Engineer: The starting design is a nanobody with this sequence: QVQLQESGGGLVQAGGSLRLSCAASGNTSGILQMGWYRQAPGKEREFVAGIFGEYPEYADSVKGRFTISRDNAKNTVYLQMNSLKPEDTAVYYCAADNAVYDELYWGQGTQVTVSS

Its target is the small ribosomal subunit protein bS6 from Alphaproteobacteria: MALYEHTFIARQDLSTAQAEGLIEHFQQVLTDNGGSVSDTEYWGLKTMAYKINKNRKGHYAYMRSDAPSAAVQEMERLMRLHDDVMRVLTVRVDEHEEGPSAVIQAKNARDERGPRRDRGPRRD

Predicted structure:
């Protein structure tokens, strides 16, 4: 058993609901193979730095897991075979952070207007 | 907010080698793909090589001659360019995605000149 973070990219032609369905599917693969998934995030349909199979954009998805290496290997094997999954990245970590990933935190900070501060106009 | 800094460009004779580096700084947690493009004078910017995790991708014109690698701890991507040809002469740009924004980050570019 070890702690992992997983990121995958799905083909651009999927709907958001289909991309979220892939997250649920691969959660189930991990749990069926003796792992657990503590968090999932859908990061959106994003412009990629380069094309993959003629896709310029991809659906980015994220999961945190506590799983045997065999469960992770099986999930990655199935991801590589899945027609809708273009790339997968798994990173072993020492601990999971609580709450949203740094990506979601940065997105939330970007979307918020700053507190009313007596700086110049927004200016400002 | 991500800054990309290229280094390693220069003048080299045909058949020679160069190694380009691109270091990412700032808010790098949203970067998953990094790669290299190049633009010769009067030409469109073209893809050279990219990497996601351990998945490299190459343009056909550079396969077998160029190798991309990445050091995630340093948020740095490398392009080892071997067997250089005059047609490899271009400004080489580092690129990175951004999971927070629907935009790409680009470096300022580094000149590679291959003389015959």
């Amino acid at each position: 058993m070890a702690l992992y973070e997983h990121t995958f990219i799905a083909r651009q032609d999927l709907s958001t609901a289909q991309a979220e369905g892939l997250i649920e599917h691969f959660q189930q693969v991990l749990t069926d193979n003796g792992g657990s998934v503590s968090d999932t995030e859908y990061w959106g349909l994003k412009t990629m730095a380069y094309k993959i199979n003629k896709n310029r954009k991809g659906h980015y998805a994220y999961m945190r897991s506590d799983a045997p290496s065999a469960a992770v290997q099986e999930m990655e094997r199935l991801m590589r075979l899945h027609d809708d999954v273009m790339r997968v990245l798994t990173v072993r970590v020492d601990e999971h952070e609580e709450g949203p990933s740094a990506v979601i935190q940065a997105k939330n900070a970007r979307d918020e207007r700053g507190p009313r501060r007596d700086r110049g106009p927004r200016r400002d | 907010q991500v800054q990309l800094q290229e280094s390693g460009g220069g003048l080299v004779q045909a058949g020679g080698s160069l190694r380009l580096s691109c270091a990412a700084s700032g808010n790098t947690s949203g970067i998953l793909q990094m790669g290299w493009y190049r633009q010769a004078p009067g030409k469109e910017r073209e893809f050279v090589a990219g990497i996601f995790g351990e998945y490299p991708e190459y343009a056909d014109s550079v396969k077998g001659r160029f190798t991309i690698s990445r050091d995630n701890a340093k948020n740095t991507v490398y392009l080892q360019m071997n067997s250089l040809k005059p047609e490899d002469t271009a400004v080489y740009y580092c690129a990175a995605d951004n999971a927070v924004y629907d935009e790409l980050y680009w470096g300022q570019g580094t000149q590679v000149t291959v003389s015959s």

How does the binder sit?

Analyst: Numbering sequentially along each chain, its Gln33, Tyr37 and Phe47 meet the target's Met48–Tyr50 loop, and its Leu32 lies against target Thr7, Trp43 and Tyr60. CDR2 covers the target's Arg87–Leu89 strand, while CDR3 reaches from target Lys46 and Thr47 to the helix bearing Val103 and Arg110. All structures and outcomes here are a model's predictions, plausible but untested by experiment.

Engineer: What does Tyr55→Trp/Val100→Ala do?

Analyst: This mutant outperforms the start in silico and becomes the best design so far. The contacts don't explain why. Trp55 loses tyrosine's hydrogen bond to target Arg80 and only grazes the surface, while Ala100 keeps target Val103 but gives up Ala106 and Lys107.

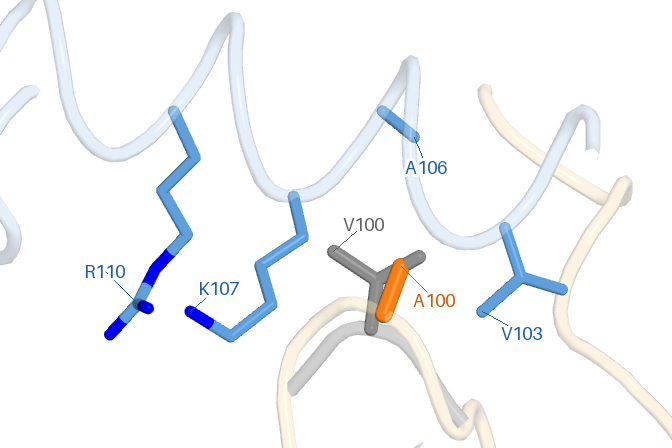
Val100→Ala beside target Val103, Ala106 and Lys107, with the old side chain gray, the new one orange and target residues blue. The close-ups each come from a single predicted structure, whose polar contacts are dashed; the description keeps to bonds found in a majority of the models.

Engineer: And adding Ser29→Gly/Gly30→Glu in CDR1?

Analyst: That gives a poorer predicted binder, so both swaps are dropped. The original residues only brush the target helix. Glu30 now rests against target Val103, possibly an unfavorable place for a charge, while Gly29 may loosen the loop.

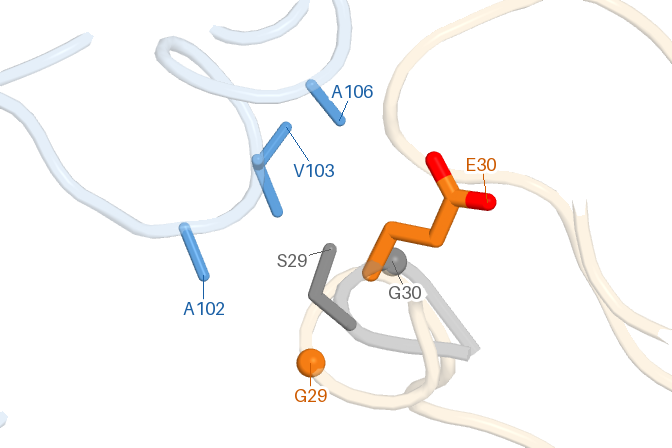
Ser29→Gly/Gly30→Glu near target Ala102, Val103 and Ala106.

Engineer: How about Gly53→Arg/Glu57→Ile in CDR2?

Analyst: It underperforms badly in silico and cannot be placed reliably on the target. Gly53 sits close to target Leu89, where arginine may not fit, and isoleucine cannot reproduce Glu57's salt bridge to target Arg87.

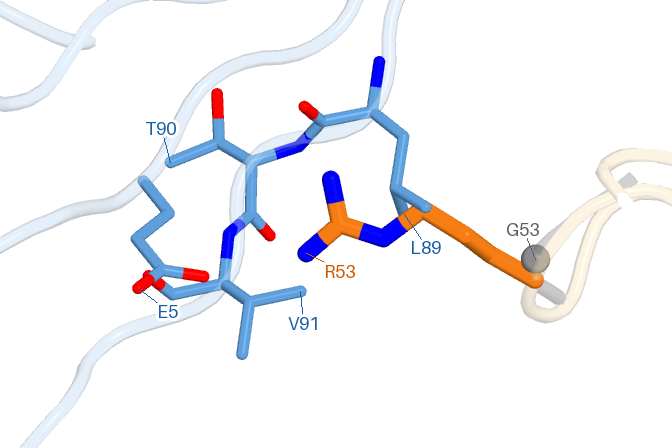
Gly53→Arg laid onto the earlier design's pose, near target Glu5, Leu89, Thr90 and Val91.

Engineer: What comes of Asn27→Gly/Tyr101→Phe?

Analyst: Predicted binding is about the same, and neither swap is kept. Position 27 has no stable contact either way. Phe101 still lies against target Arg110 and adds Ala106, suggesting that the tyrosine hydroxyl is dispensable.

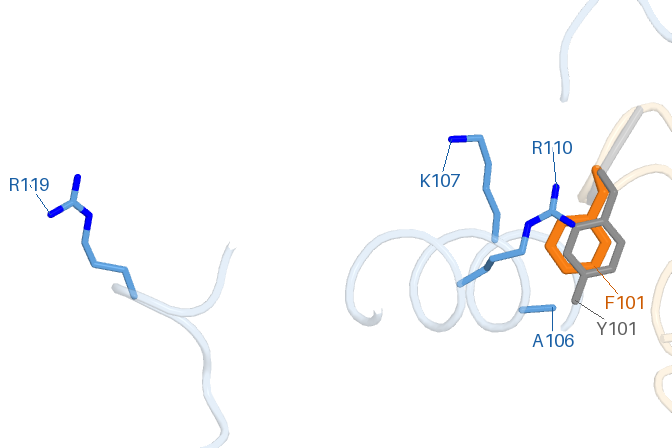
Tyr101→Phe beside target Ala106 and Arg110.

Engineer: And Pro56→Thr/Asp97→Asn?

Analyst: This is a better predicted binder, and both swaps carry forward. Like aspartate, Asn97 touches target Met48 and hydrogen-bonds to Tyr60, but it adds a bond to the target's Thr47 backbone. Its amide can donate a hydrogen bond where a carboxylate cannot, which may help. Position 56 makes no lasting contact, but replacing proline could affect the backbone, so the credit stays with the pair.

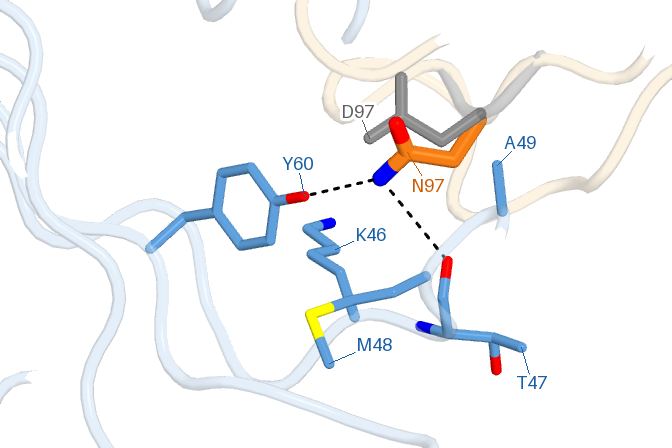
Asp97→Asn among target Thr47, Met48, Ala49 and Tyr60.

Engineer: What happens with Glu57→Leu/Asp102→Ser?

Analyst: It underperforms the best design so far in silico. Leu57 still touches target Tyr50 but forfeits the salt bridge to Arg87, and Ser102 loses aspartate's hydrogen bond to the target's Thr47 backbone. Either polar loss could be responsible.

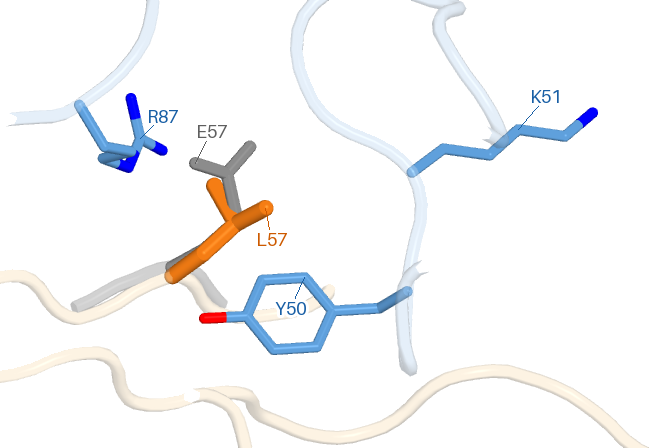
Glu57→Leu near target Tyr50 and Arg87.

Engineer: How does Trp55→Tyr/Ala99→Val fare?

Analyst: It outperforms in silico and is now the best design so far. Val99 keeps alanine's contact with target Trp43 and its backbone hydrogen bond to Lys46, and adds packing against Lys46, Tyr60 and Val103. The branched side chain seems to fill a largely hydrophobic hollow. The restored Tyr55 bonds to the target's Val88 backbone, as tryptophan does by this stage, and also nestles against that residue.

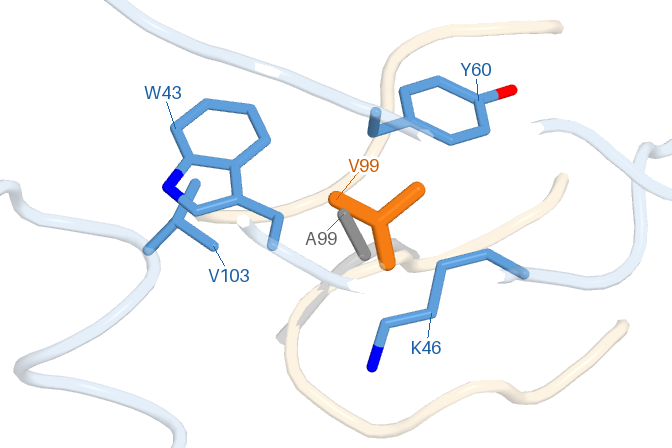
Ala99→Val among target Trp43, Lys46, Tyr60 and Val103.

Engineer: What about Tyr55→Glu/Glu57→Tyr?

Analyst: The exchange makes a poorer predicted binder. Glu55 only skims target Arg87 and Val88, losing the backbone hydrogen bond, and Tyr57 cannot form the salt bridge. An acid at 55 apparently does not substitute for one at 57.

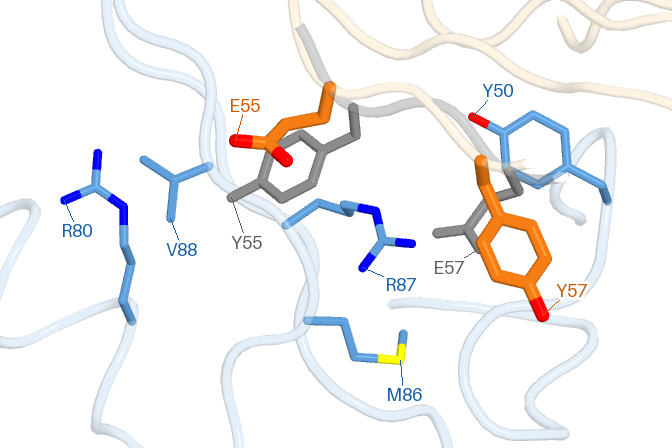
Tyr55→Glu/Glu57→Tyr beside target Tyr50, Arg87 and Val88.

Engineer: And Ala100→Val/Leu104→Val?

Analyst: It comes out roughly level in silico and is not adopted. Val100 adds target Ala102 and Val104 adds target Ala49, but binder Ser29 and Asn97 lose those same partners, so the packing may simply be redistributed.

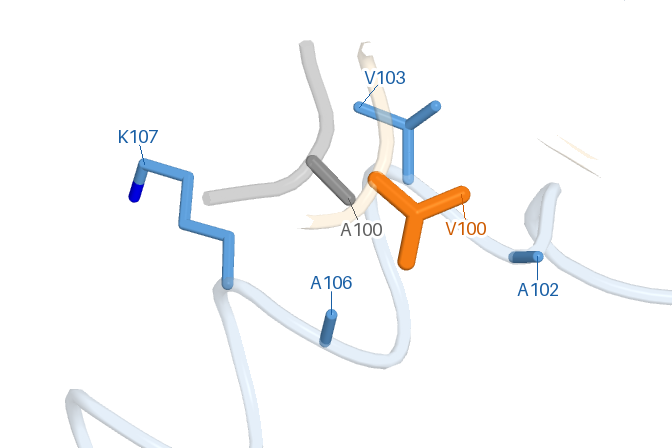
Ala100→Val near target Ala102 and Val103.

Engineer: What does Ala96→Trp/Glu103→Trp do?

Analyst: It yields a far poorer predicted binder. Ala96 just reaches target Ala49, whereas Trp96 finds no steady partner despite its bulk. Trp103 trades a salt bridge with target Arg110 for contact with Pro121, plausibly a bad exchange.

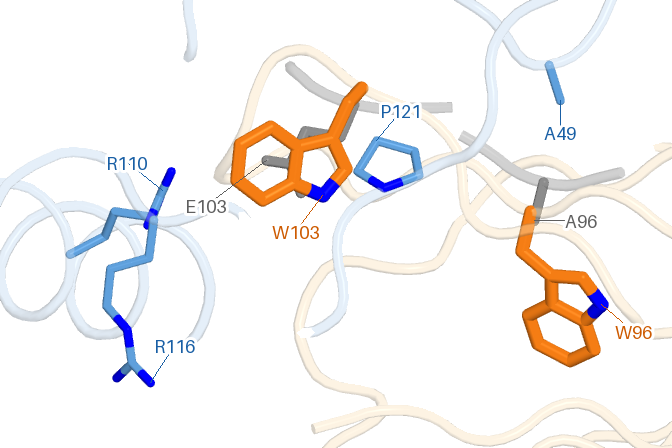
Ala96→Trp/Glu103→Trp with target Ala49, Arg110 and Pro121.

Engineer: And Ala96→Asn/Asn97→Asp?

Analyst: This mutant underperforms by a wide margin in silico. Asp97 holds on to target Tyr60 but loses the Thr47 backbone bond and the packing against Met48 and Ala49, consistent with a preference for the neutral amide. Asn96, like alanine, hardly meets the target, though it may disturb the base of CDR3.

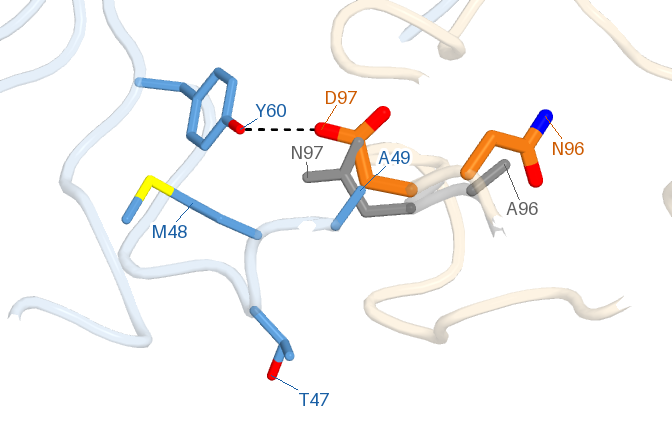
Ala96→Asn/Asn97→Asp near target Thr47, Met48, Ala49 and Tyr60.

Engineer: How about Ala100→Leu/Asp102→Pro?

Analyst: The result is a poorer predicted binder. Leu100 gains target Ala102, but Pro102 abandons aspartate's contacts with target Lys46 and Thr47, and binder Tyr101 comes off the helix. Proline may be bending the loop out of position.

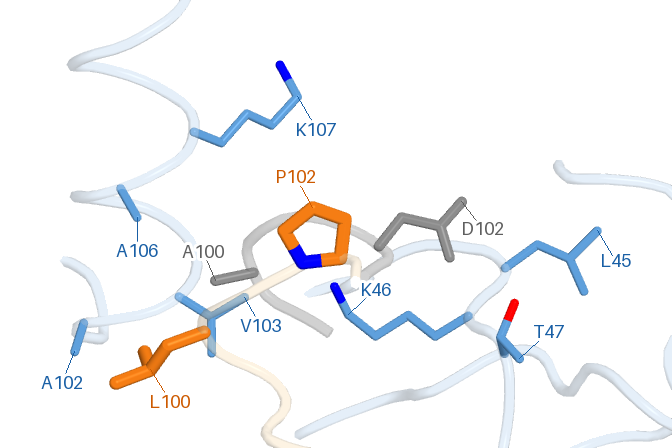
Ala100→Leu/Asp102→Pro with target Lys46, Thr47, Ala102 and Val103.

Engineer: What follows from Leu32→Asn/Val99→Ala?

Analyst: In silico, it underperforms heavily. Asn32 keeps target Tyr60 but loses Trp43, and Ala99 no longer presses against target Lys46, Tyr60 or Val103. Both swaps remove hydrophobic cover from the same aromatic patch, which probably explains the size of the drop.

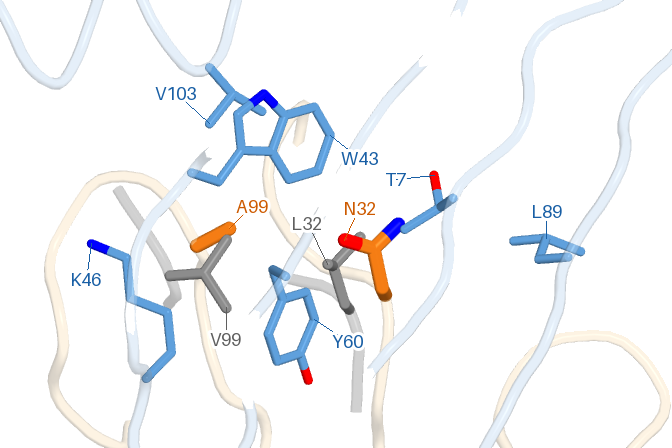
Leu32→Asn/Val99→Ala around target Trp43, Lys46, Tyr60 and Val103.

Engineer: And Asp102→Gly/Leu104→Asp?

Analyst: That is a much poorer predicted binder. Both original residues hold target Thr47, one by a hydrogen bond to its backbone and the other by packing. Gly102 disengages and Asp104 merely grazes target Arg56, so this edge of the interface seems to lose its support.

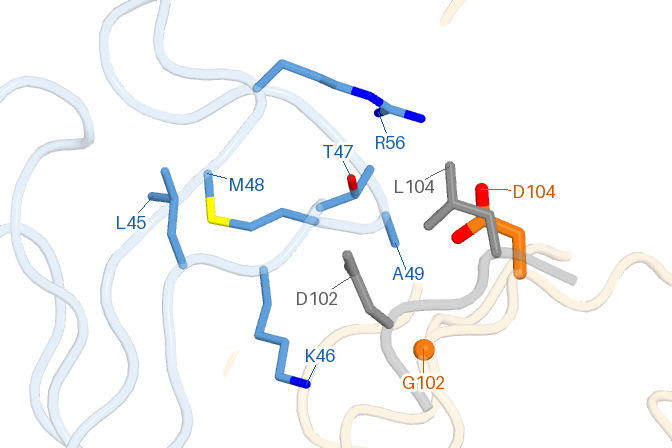
Asp102→Gly/Leu104→Asp near target Lys46, Thr47 and Arg56.

Engineer: What about Leu32→Asn/Gln33→Val?

Analyst: It underperforms sharply in silico. Asn32 again loses target Trp43. Val33 still touches target Ala49 and Tyr50, but lacks the amide with which glutamine hydrogen-bonds to their backbone, and it misses Met48. That loop probably needs a polar partner as well as packing.

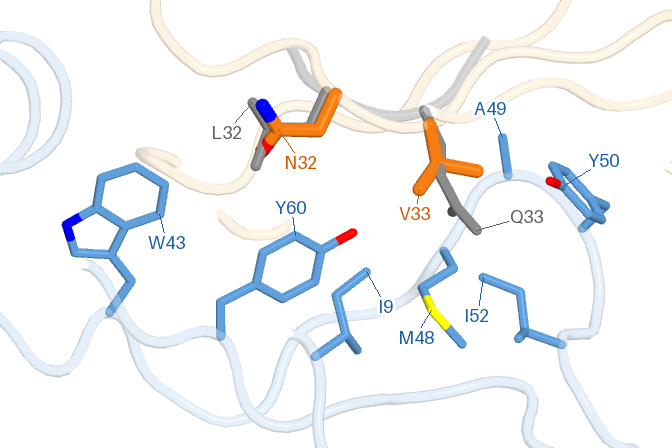
Leu32→Asn/Gln33→Val beside target Trp43, Met48, Ala49 and Tyr50.

Engineer: How does Leu32→Gly/Asn97→Asp compare?

Analyst: It is a poorer predicted binder than the best design so far. With no side chain, Gly32 leaves both target Trp43 and Tyr60. Asp97 keeps its packing this time, but bonds to the backbone of target Ala49 instead of Thr47. The two effects cannot be separated.

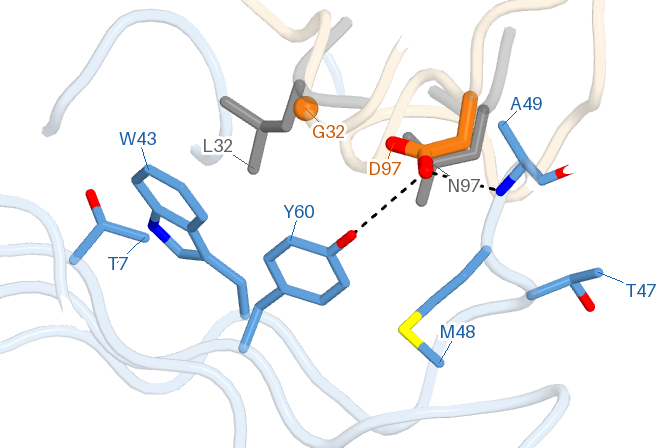
Leu32→Gly/Asn97→Asp with target Trp43, Thr47, Ala49 and Tyr60.

Engineer: And Tyr55→Ser/Glu57→Asp?

Analyst: Predicted binding is essentially unchanged, so Tyr55 and Glu57 stay. Ser55 loses target Val88 but still touches Arg87, while Asp57 preserves both the salt bridge and the contact with target Tyr50. This suggests that the charge at 57 matters more than the ring at 55.

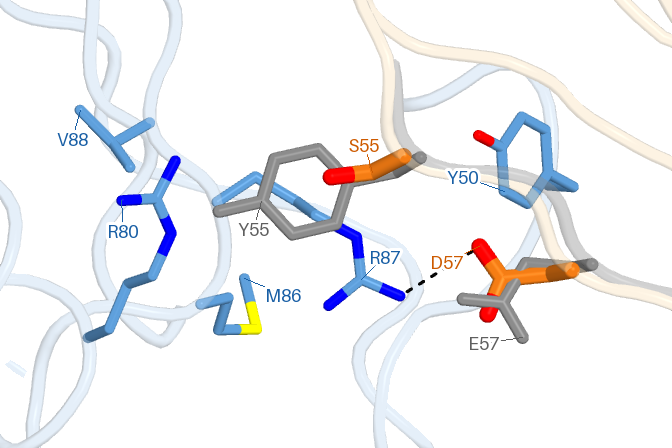
Tyr55→Ser/Glu57→Asp near target Tyr50, Arg87 and Val88.

Engineer: What does Gly50→Arg/Tyr101→Asp do?

Analyst: It makes a far poorer predicted binder, and the pose moves. Binder Arg50 leans on target Tyr50, which glycine only brushes, and its bulk may force the shift. Asp101 loses the ring's contacts with target Ala106 and Arg110 and forms no stable salt bridge in return.

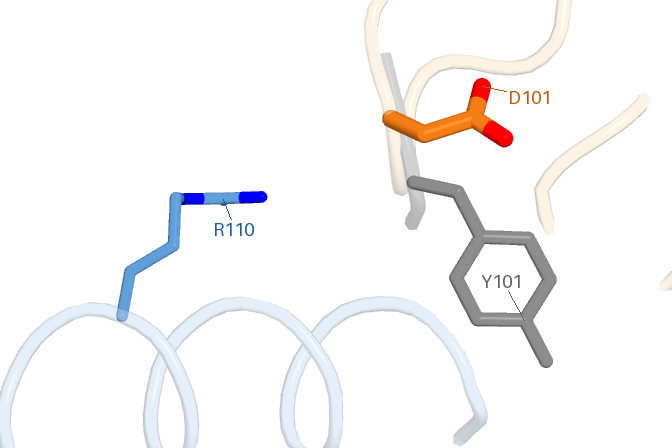
Tyr101→Asp beside target Arg110, with the old binder laid onto the new pose.

Engineer: And Asn27→Phe/Tyr55→Val?

Analyst: This mutant underperforms in silico. Phe27 settles against target Ala106, while binder Ser29 loses target Ala102 and Val55 loses target Val88. Serine at 55 also gives up Val88 without an evident penalty, so that loss alone does not explain the result.

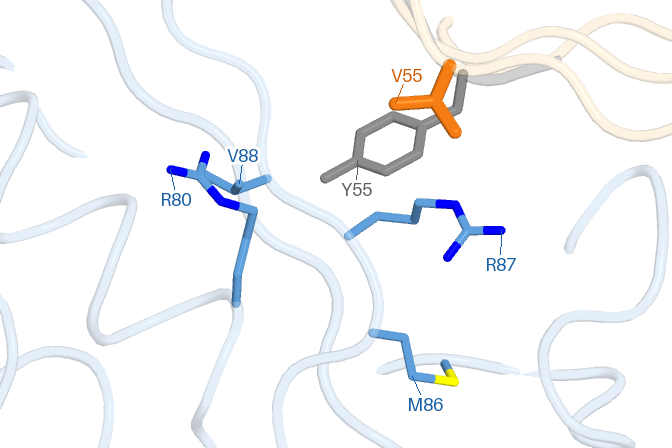
Tyr55→Val near target Arg87 and Val88.

Engineer: Which design is best overall?

Analyst: The one carrying Pro56→Thr/Asp97→Asn/Ala99→Val/Val100→Ala, with position 55 back at tyrosine. It is a far better predicted binder than the start, and its interface is modelled with confidence.

Its sequence is: QVQLQESGGGLVQAGGSLRLSCAASGNTSGILQMGWYRQAPGKEREFVAGIFGEYTEYADSVKGRFTISRDNAKNTVYLQMNSLKPEDTAVYYCAANNVAYDELYWGQGTQVTVSS

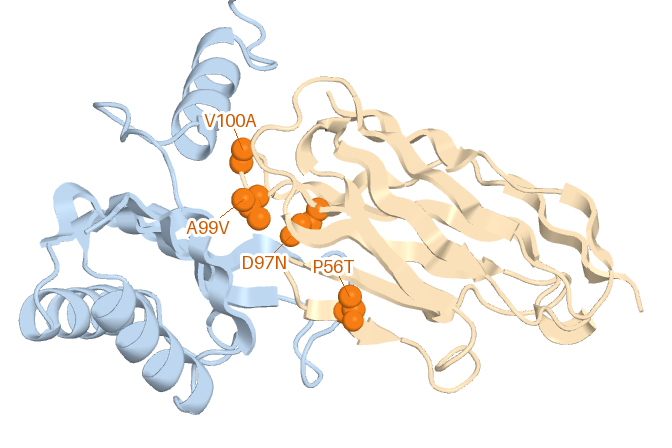
The final complex, with the target pale blue, the binder pale orange and side chains that differ from the start as orange spheres.

Engineer: So what does this target want from a binder?

Analyst: Because the swaps come in pairs, single-position preferences are inferences. The predictions favor aliphatic side chains, Leu32 and Val99, over the target's Trp43 and Tyr60. They also favor hydrogen-bond partners for the target backbone from Thr47 to Tyr50: amides at binder positions 33 and 97 and aspartate at 102, with a hydrophobic residue alongside at 104. Target Arg87 is best met by an acid at 57, either glutamate or aspartate, and target Arg110 by an aromatic ring at 101 and glutamate at 103. Binder Tyr37, Phe47 and Phe52 also carry the interface, though no mutant tests them, while positions 55 and 100 allow some variety.

The predictions disfavor mutants that put bulky residues at the small binder positions 50, 53 and 96, strip the charge from 57, shrink the side chains at 32 or 99, or place proline or glycine at 102 or aspartate at 101 or 104.